# Tuning a helical minibinder against an Spx/MgsR family protein

The surface this binder covers is rich in acidic side chains, set among glycine-containing loops and bordered by a tail of prolines and leucines. It belongs to an Spx/MgsR family RNA polymerase-binding regulatory protein from a Planctomycetota bacterium, and the sequence used may be a single domain.

Target sequence: MEMFGYRQCGTCRKAQQWLREHGHEIAMKPIRDTPPTVSQLRSMLEYLGGNRKRLINTSSKDYRESGLKDRLSDLSDDALMRELRSNGNLIKRPFLLCDGGGTTGFKEDEWRELLGPLPS

Starting binder, 94 residues: SIGKRFVRRHIRSLRFGLRKAKSQKDKLKAARRVMRRLRRRLLRYIKKYKDDKEAKKQAKAFLKEFIAEVKKFKDKKVRKEIIKFLREMLKELQ

Predicted complex (target, then binder):
């Protein structure tokens, strides 16, 4: 299990605390210094069912200033992965990878489904 | 129900992988990749659950619902391959 994030991100800290409360003590990988690899980004896109916007930190200044919003429909998946890899601040966080799955952003119900018992 | 949302999430992932595949061979590869990941996740879930009988019951219900969704797939070879894999998993949980 790996989580990428940013220490000053309140949502990332909330997610890390939630993991600790549910028996998972993990270090947060600094998403700017050690971003997910292209392979990890591809796997995440598959886990997200092809939802490219969920890979992207769309509220960031970097997203607005990079022009990525206007180019997104013209980029191949591989070109997008390379752009995200080149600037980890563009990547949606927290970015959680586990065995057999992953998700981006902290939504407690999604994280319970991913890490906890199956819903009944 | 909550179980249906969980099934839909994995079905979306499977459909995306199949849509990206450029050949029938690549479709079968994508299907096997997603199915092996699903198997690992279900087995890990069962191992962590305190009540092994209840965990297996829930895993079986998920697999049966997943089979029902896969039966709606148009590609006969992909459909057959996936259903075979899922039925083998159901037997493993006996």
């Amino acid at each position: 299990m790996e989580m990428f994030g940013y220490r000053q991100c309140g949502t990332c800290r909330k997610a890390q605390q939630w993991l600790r409360e549910h028996g998972h003590e993990i270090a947060m990988k600094p998403i700017r210094d050690t971003p997910p690899t292209v392979s990890q980004l591809r796997s995440m896109l598959e886990y997200l069912g092809g939802n490219r916007k969920r890979l992207i930190n769309t509220s960031s200044k970097d997203y607005r200033e990079s022009g990525l919003k206007d180019r997104l429909s013209d980029l191949s998946d591989d070109a997008l992965m390379r752009e995200l890899r080149s600037n980890g601040n563009l990547i949606k966080r927290p970015f959680l990878l586990c065995d057999g799955g992953g998700t981006t952003g902290f939504k407690e119900d999604e994280w319970r489904e991913l890490l906890g018992p199956l819903p009944s | 129900s909550i179980g249906k949302r969980f099934v839909r999430r994995h079905i979306r992932s499977l459909r995306f992988g199949l849509r990206k595949a450029k050949s029938q061979k690549d479709k079968l590869k994508a299907a096997r990749r997603v199915m092996r990941r699903l198997r690992r996740r279900l087995l890990r879930y069962i191992k962590k659950y305190k009540d092994d009988k209840e965990a297996k019951k829930q895993a079986k219900a998920f697999l049966k619902e997943f089979i029902a969704e896969v039966k709606k797939f148009k590609d006969k070879k992909v459909r057959k391959e996936i259903i075979k894999f899922l039925r083998e998993m159901l037997k493993e949980l006996q």

The binder's first helix runs past the target's Glu46, Asp77, Asp109, Glu110 and Glu113. Its second helix faces Glu46, the Asp99 loop and the tail around Pro117 and Leu118.

Every structure and outcome here is a computed prediction, with no affinity measurement behind it. Each variant is built on the best design so far, the current lead, and compared with it.

## 1. R40K

Arg40, on the binder's second helix, forms a salt bridge with the target's Asp99. With lysine in its place, the variant is expected to bind about as well as the current lead.

Lys40 keeps the bridge, so either positive group seems to serve. Nearby, the binder's Arg44 trades its own bridge to Asp99 for a hydrogen bond to the target's Leu114 backbone. The change is not kept.

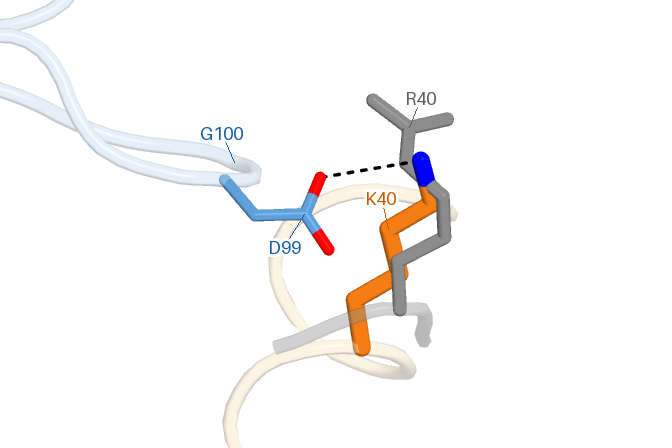
R40K beside target Asp99 and Gly100, with the old side chain in gray, the new one in orange and target residues in blue. Only one of the repeated predictions is pictured each time, with dashes for its possible hydrogen bonds; only those that persist from model to model count as bonds in the text.

## 2. R33G

This change removes the side chain of Arg33, a second-helix residue that pairs with the target's Glu46. The result is expected to be a weaker binder.

The variant cannot be placed reliably on the target. Glycine gives up the charge pair and also tends to loosen helices, and either could be responsible. Arg33 stays.

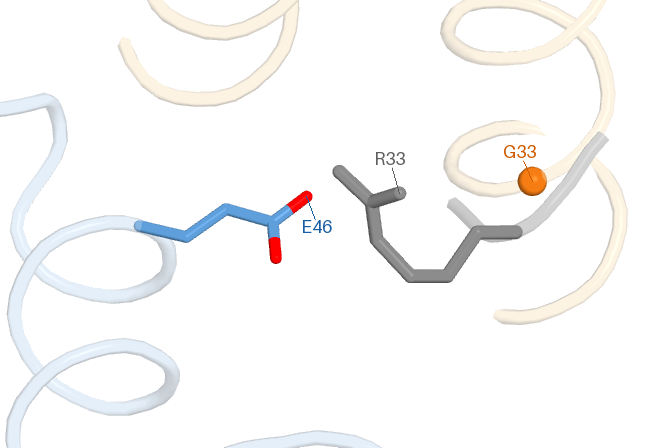
R33G next to target Glu46.

## 3. R12Y

Arg12, on the first helix, only grazes the target's Gly49. Tyrosine here is expected to weaken binding.

No dependable binding arrangement emerges, and such a slight original contact does not explain why. The change is dropped.

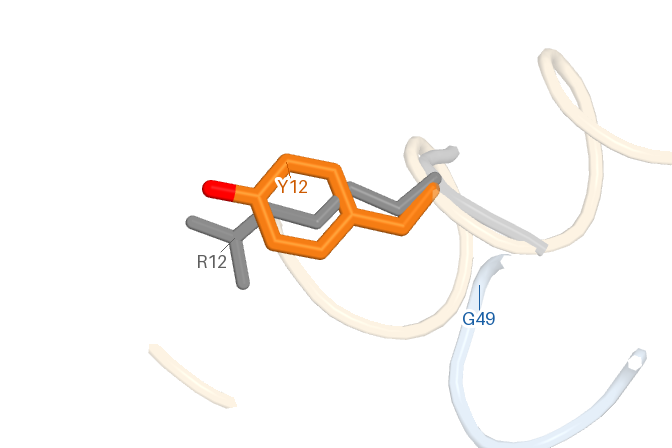
R12Y next to target Gly49.

## 4. F16R, R33L, V34I and Q58H

The binder's Phe16, on the first helix, lies against the target's Leu45, Glu46, Gly49 and Gly50. Arg33 bridges to Glu46, Val34 brushes that same glutamate, and Gln58, on the third helix, has no lasting contact. Changing all four gives what is expected to be a weaker binder.

Its position on the target is uncertain. Losing the aromatic ring and the salt bridge are both plausible causes, but this variant cannot separate them. None of the changes is kept.

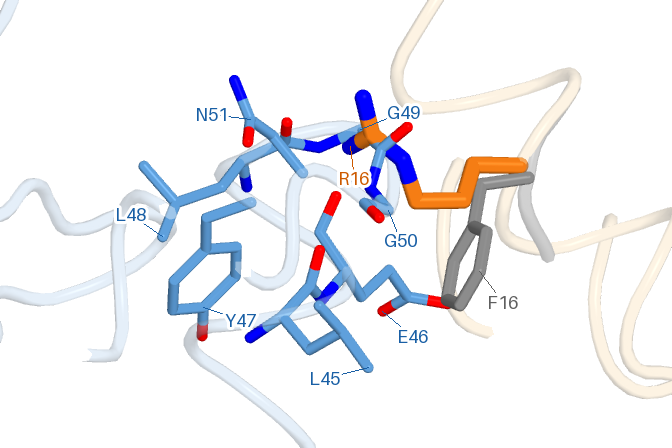
F16R, with the variant laid onto the earlier design's pose, among target residues Leu45 through Asn51.

## 5. R44K

Arg44, on the second helix, rests against the target's Asp99 and pairs with its charge. Swapping in lysine leaves the expected binding essentially unchanged.

Lys44 preserves both interactions, which probably explains the tolerance. The binder's Phe62 also reaches the target's Leu118 and Pro119, without evident benefit. The current lead keeps Arg44.

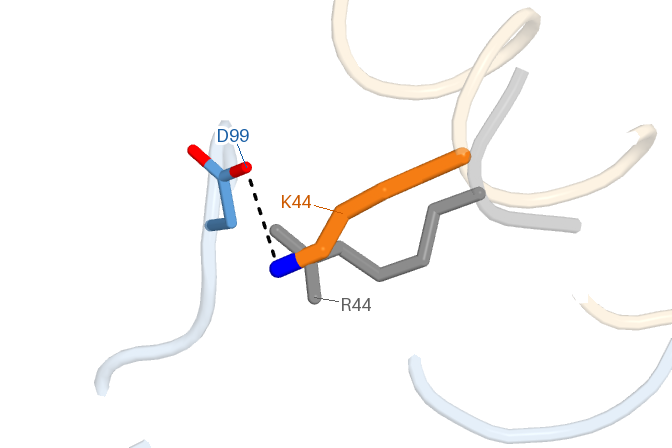
R44K beside target Asp99.

## 6. F16R

Here arginine is the only change, replacing the ring that covers the target's Leu45, Glu46, Gly49 and Gly50. This variant is expected to be a weaker binder than the current lead.

It has no trustworthy placement on the target. Glycines leave backbone exposed, and a flat ring probably covers that surface better than a flexible, charged chain, even with a glutamate nearby. Phe16 stays.

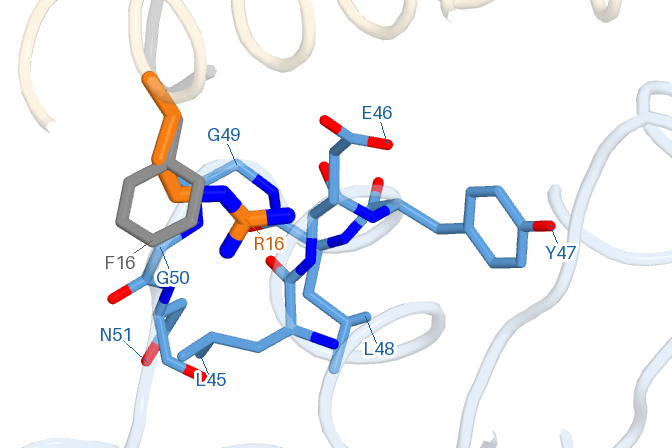
F16R alone, laid onto the earlier design's pose, near target Leu45, Glu46, Gly49 and Gly50.

## 7. R5L, F6Y, F16L and Y49K

On the first helix, Arg5 bridges to the target's Asp109 and touches Glu113, Phe6 contacts Glu113 and Leu118, and Phe16 covers the patch around Gly49. The binder's Tyr49, in the loop after the second helix, leans on the target's Pro117. With all four replaced, a much weaker binder is expected.

The prediction settles on no reliable complex. Disturbing several parts of the interface at once may be too much, though no single change can be blamed. All are discarded.

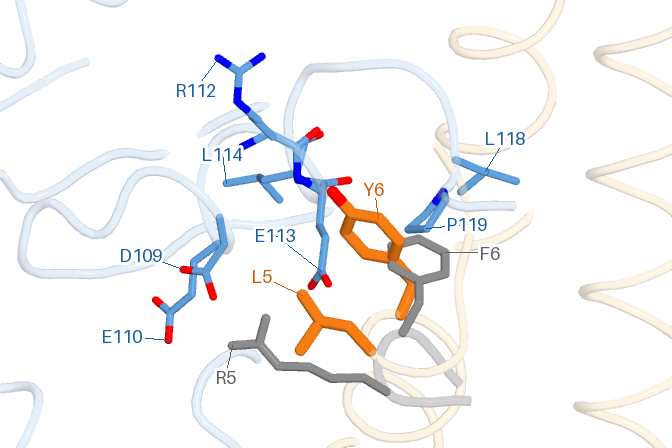
R5L and F6Y, with the variant laid onto the earlier design's pose, near target Asp109, Glu110, Glu113 and Leu118.

## 8. Y45K

The binder's Tyr45, late in the second helix, sits against the target's Pro117 and Leu118. The lysine variant is expected to be a much stronger binder.

Lys45 still touches Leu118 and now hydrogen-bonds to the backbone of Glu113 and Gly116. The binder's Arg41 gives up its bond to the Glu113 backbone but gains contact with Gly100, while Leu42 meets Leu118.

Carbonyl oxygens are often left exposed where a helix ends, as the target's does here. Lysine's amino group likely satisfies them while its carbon chain preserves some nonpolar contact. This variant becomes the current lead.

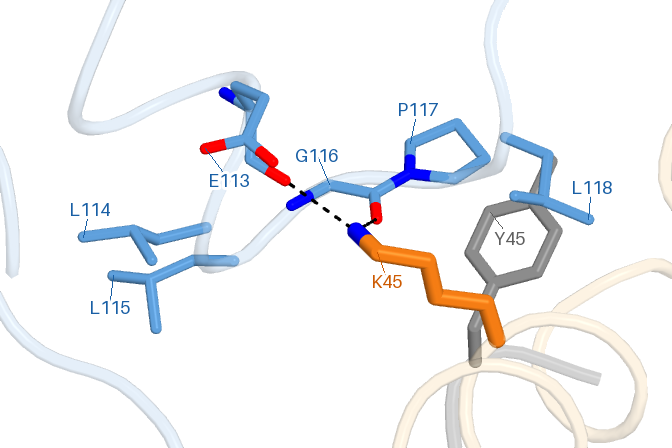
Y45K against the target stretch from Glu113 to Leu118.

## 9. R5E, R9M, R19K and Y49V

In the current lead, Arg5 bridges to the target's Asp109 and touches Glu113, while Arg9 bridges to Glu113. Arg19 skims Gly49, and Tyr49 rests on Pro117. Together, the four changes are expected to make a weaker binder.

Neither salt bridge survives: Glu5 merely touches Glu113, and Met9 lies against Glu110. Lys19 has no stable contact, Val49 meets Pro117 and Leu118, and the binder's Arg12 ends up near the target's like-charged Arg54. Stripping positive charge from beside an acidic helix is a likely cause, although it is not isolated here. The set is dropped.

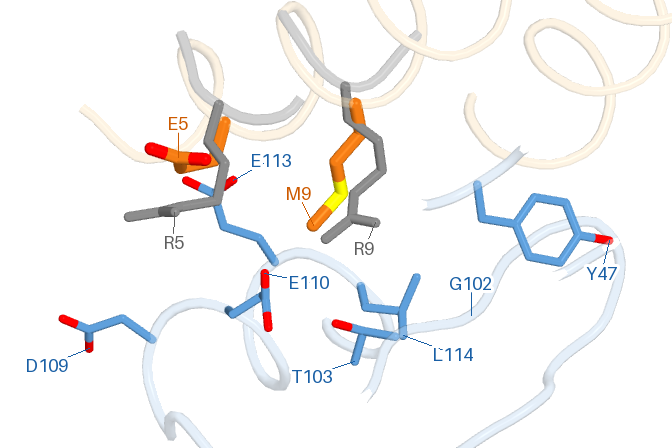
R9M and R5E facing target Asp109, Glu110 and Glu113.

## 10. R37N

Arg37, on the second helix, bridges to the target's Glu46, touches Tyr47 and Gly100, and hydrogen-bonds to the Gly100 backbone. With asparagine there, a stronger binder is expected.

Asn37 retains only the touch on Gly100, while the binder's Arg33 settles against Glu46. The contacts alone do not explain the gain, but a shorter, neutral residue may ease crowding among the arginines. R37N joins Y45K in the current lead.

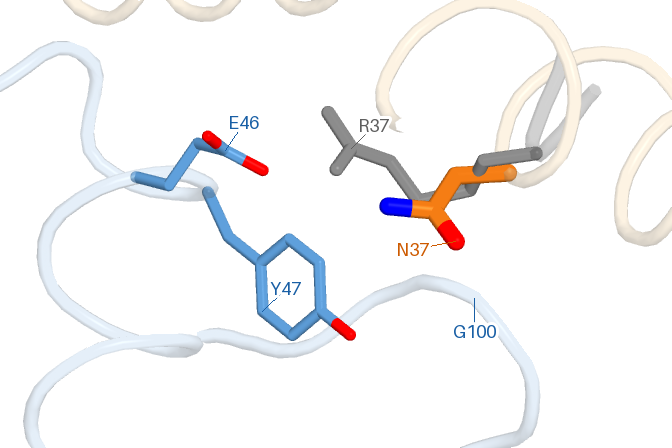
R37N near target Glu46, Tyr47 and Gly100.

## 11. F6V

Phe6, on the first helix, now lies against the target's Glu113. Shrinking it to valine is expected to produce a far weaker binder.

Val6 still touches Glu113, but contacts shift elsewhere. The binder's Arg33 fits less closely against Glu46, Tyr49 trades Gly116 for Leu118, Phe62 loses Leu118, and Arg5 gains a bridge to Glu113. Valine is short and a poor helix former, so it may support this part of the interface badly. Phe6 is retained.

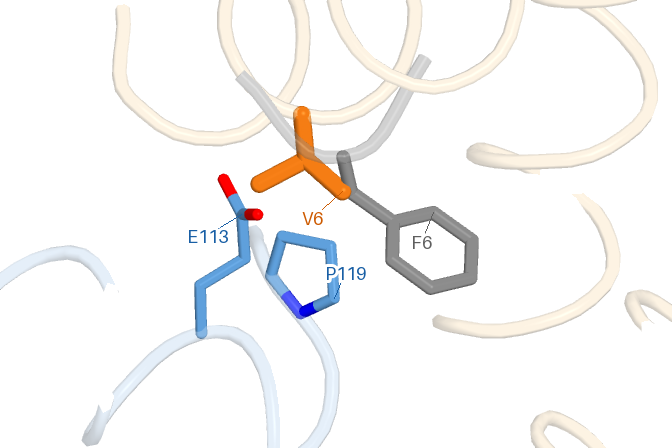
F6V near target Glu113 and Pro119.

## 12. R40N

Arg40 contacts the target's Asp99 and forms a salt bridge with it. The neutral asparagine variant is expected to be neither a stronger nor a weaker binder.

Asn40 hardly reaches Asp99. The binder's Arg44 moves against that aspartate, perhaps compensating, while Arg33 loses some contact with Glu46. The bridge from position 40 appears dispensable, and the current lead stands.

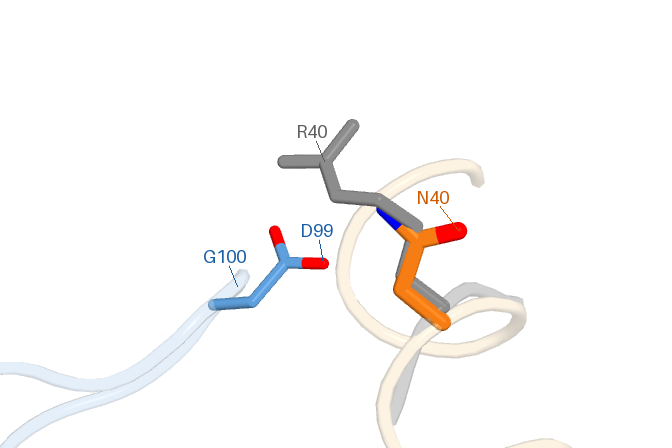
R40N beside target Asp99 and Gly100.

## 13. R9I

Isoleucine replaces Arg9, the first-helix residue that pairs with the target's Glu113. Binding is expected to be weaker.

Ile9 makes only glancing contact with Tyr47 and Glu113. As with methionine in variant 9, a nonpolar side chain cannot supply the salt bridge, which suggests this spot needs a long, positive one. Arg9 stays.

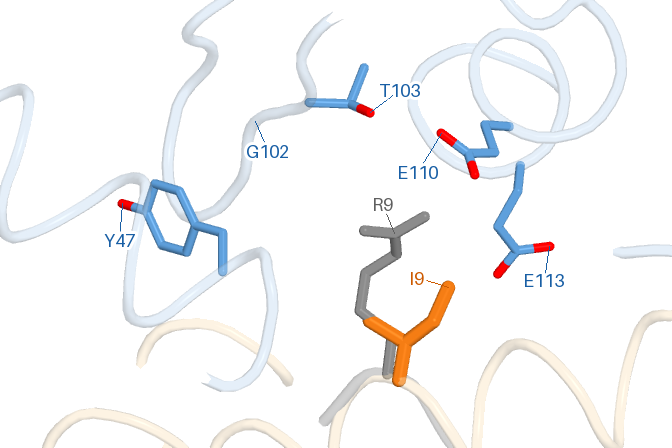
R9I near target Tyr47, Glu110 and Glu113.

## 14. Y49M

The binder's Tyr49 hydrogen-bonds to the target's Leu115 backbone and lies along Gly116 and Pro117. Methionine yields a binder of about the same expected strength.

Met49 loses the hydrogen bond but contacts Pro117 and Leu118. The binder's Lys45 gains Pro117, and Lys48 moves against Leu115 and Gly116, so the new contacts may offset the loss. The change is not carried forward.

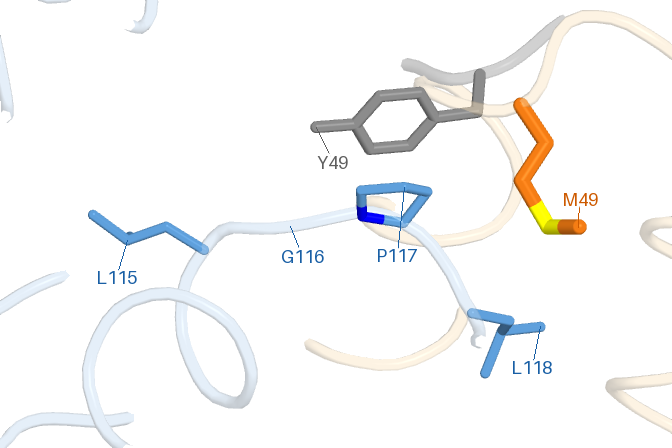
Y49M along target Leu115, Gly116, Pro117 and Leu118.

## 15. I2M, F6M, F16Y and R40K

On the first helix, Ile2 touches the target's Glu113 and Pro119, Phe6 touches Glu113, and Phe16 covers Leu45, Glu46, Gly49 and Gly50. On the second, Arg40 pairs with Asp99. The combined variant is expected to be a stronger binder.

Met2 keeps Pro119, Met6 keeps Glu113, and Lys40 keeps the Asp99 bridge. Tyr16 covers the same patch as before and adds a hydrogen bond to Asp77. Elsewhere, the binder's Arg5, Lys45 and Lys48 gain contacts, while Tyr49 and Phe62 lose some.

The tyrosine hydroxyl is an appealing explanation, and R40K alone made no clear difference earlier, but the gain belongs to the group. All four changes enter the current lead.

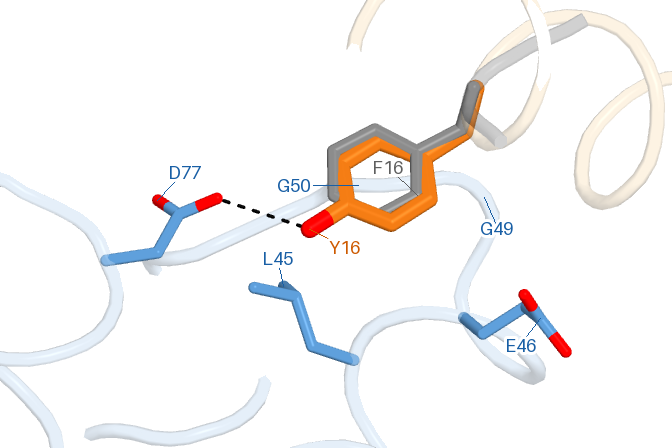
F16Y with target Leu45, Glu46, Gly49, Gly50 and Asp77.

## 16. I83L

Ile83, on the binder's fourth helix, has no persistent contact with the target. Leucine leaves the expected binding strength about where it was.

Leu83 also stays clear of the target, as fits a conservative swap away from the interface. It is not kept.

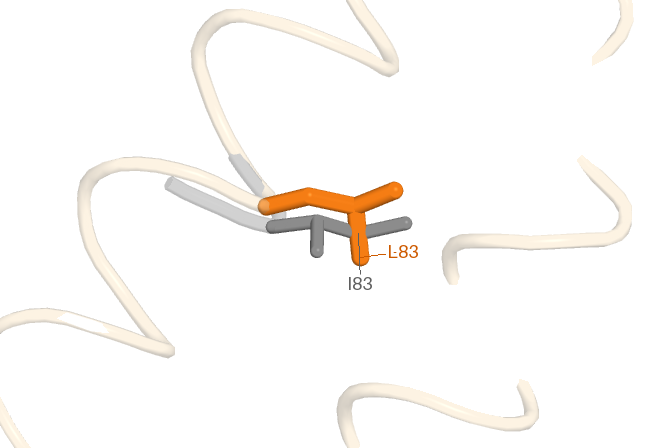
I83L, with no target residue close enough to be drawn.

## What this target wants from a binder

The best design is variant 15, which carries I2M, F6M, F16Y, R37N, R40K and Y45K. It is expected to be a much stronger binder than the starting design, and its interface is predicted with confidence.

Final binder: SMGKRMVRRHIRSLRYGLRKAKSQKDKLKAARRVMRNLRKRLLRKIKKYKDDKEAKKQAKAFLKEFIAEVKKFKDKKVRKEIIKFLREMLKELQ

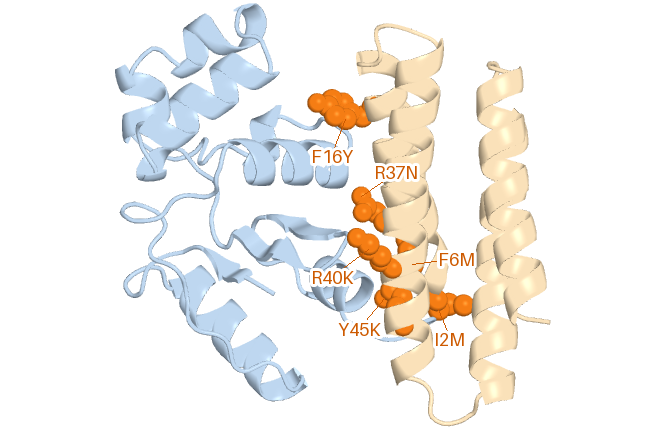
The whole final complex, with the target in pale blue, the binder in pale orange and side chains that differ from the start as orange spheres.

The predictions favor positive charge in particular places. The binder's Arg9 pairs with the target's Glu113 and Arg33 with Glu46, and replacing either alone weakens predicted binding. Arg5 and Lys20 bridge to Asp109 and Asp77, though neither is tested alone. More charge is not always favored: asparagine outperforms arginine at position 37, and position 40 accepts arginine, lysine or asparagine.

At the end of the target's last helix, the predictions favor hydrogen-bond donors that reach the backbone. Lys45 gives the largest predicted gain from a single change, and Arg41 and Lys48 bond to backbone nearby. The target's Pro117 and Leu118 take nonpolar contact from the binder, with either tyrosine or methionine serving at position 49.

Position 16 appears to suit an aromatic ring over the target's Gly49 and Gly50, with tyrosine also reaching Asp77. Position 6 seems to need a sizeable nonpolar side chain, such as phenylalanine or methionine. The changes the predictions argue against individually are valine at 6, isoleucine at 9, tyrosine at 12, arginine at 16 and glycine at 33.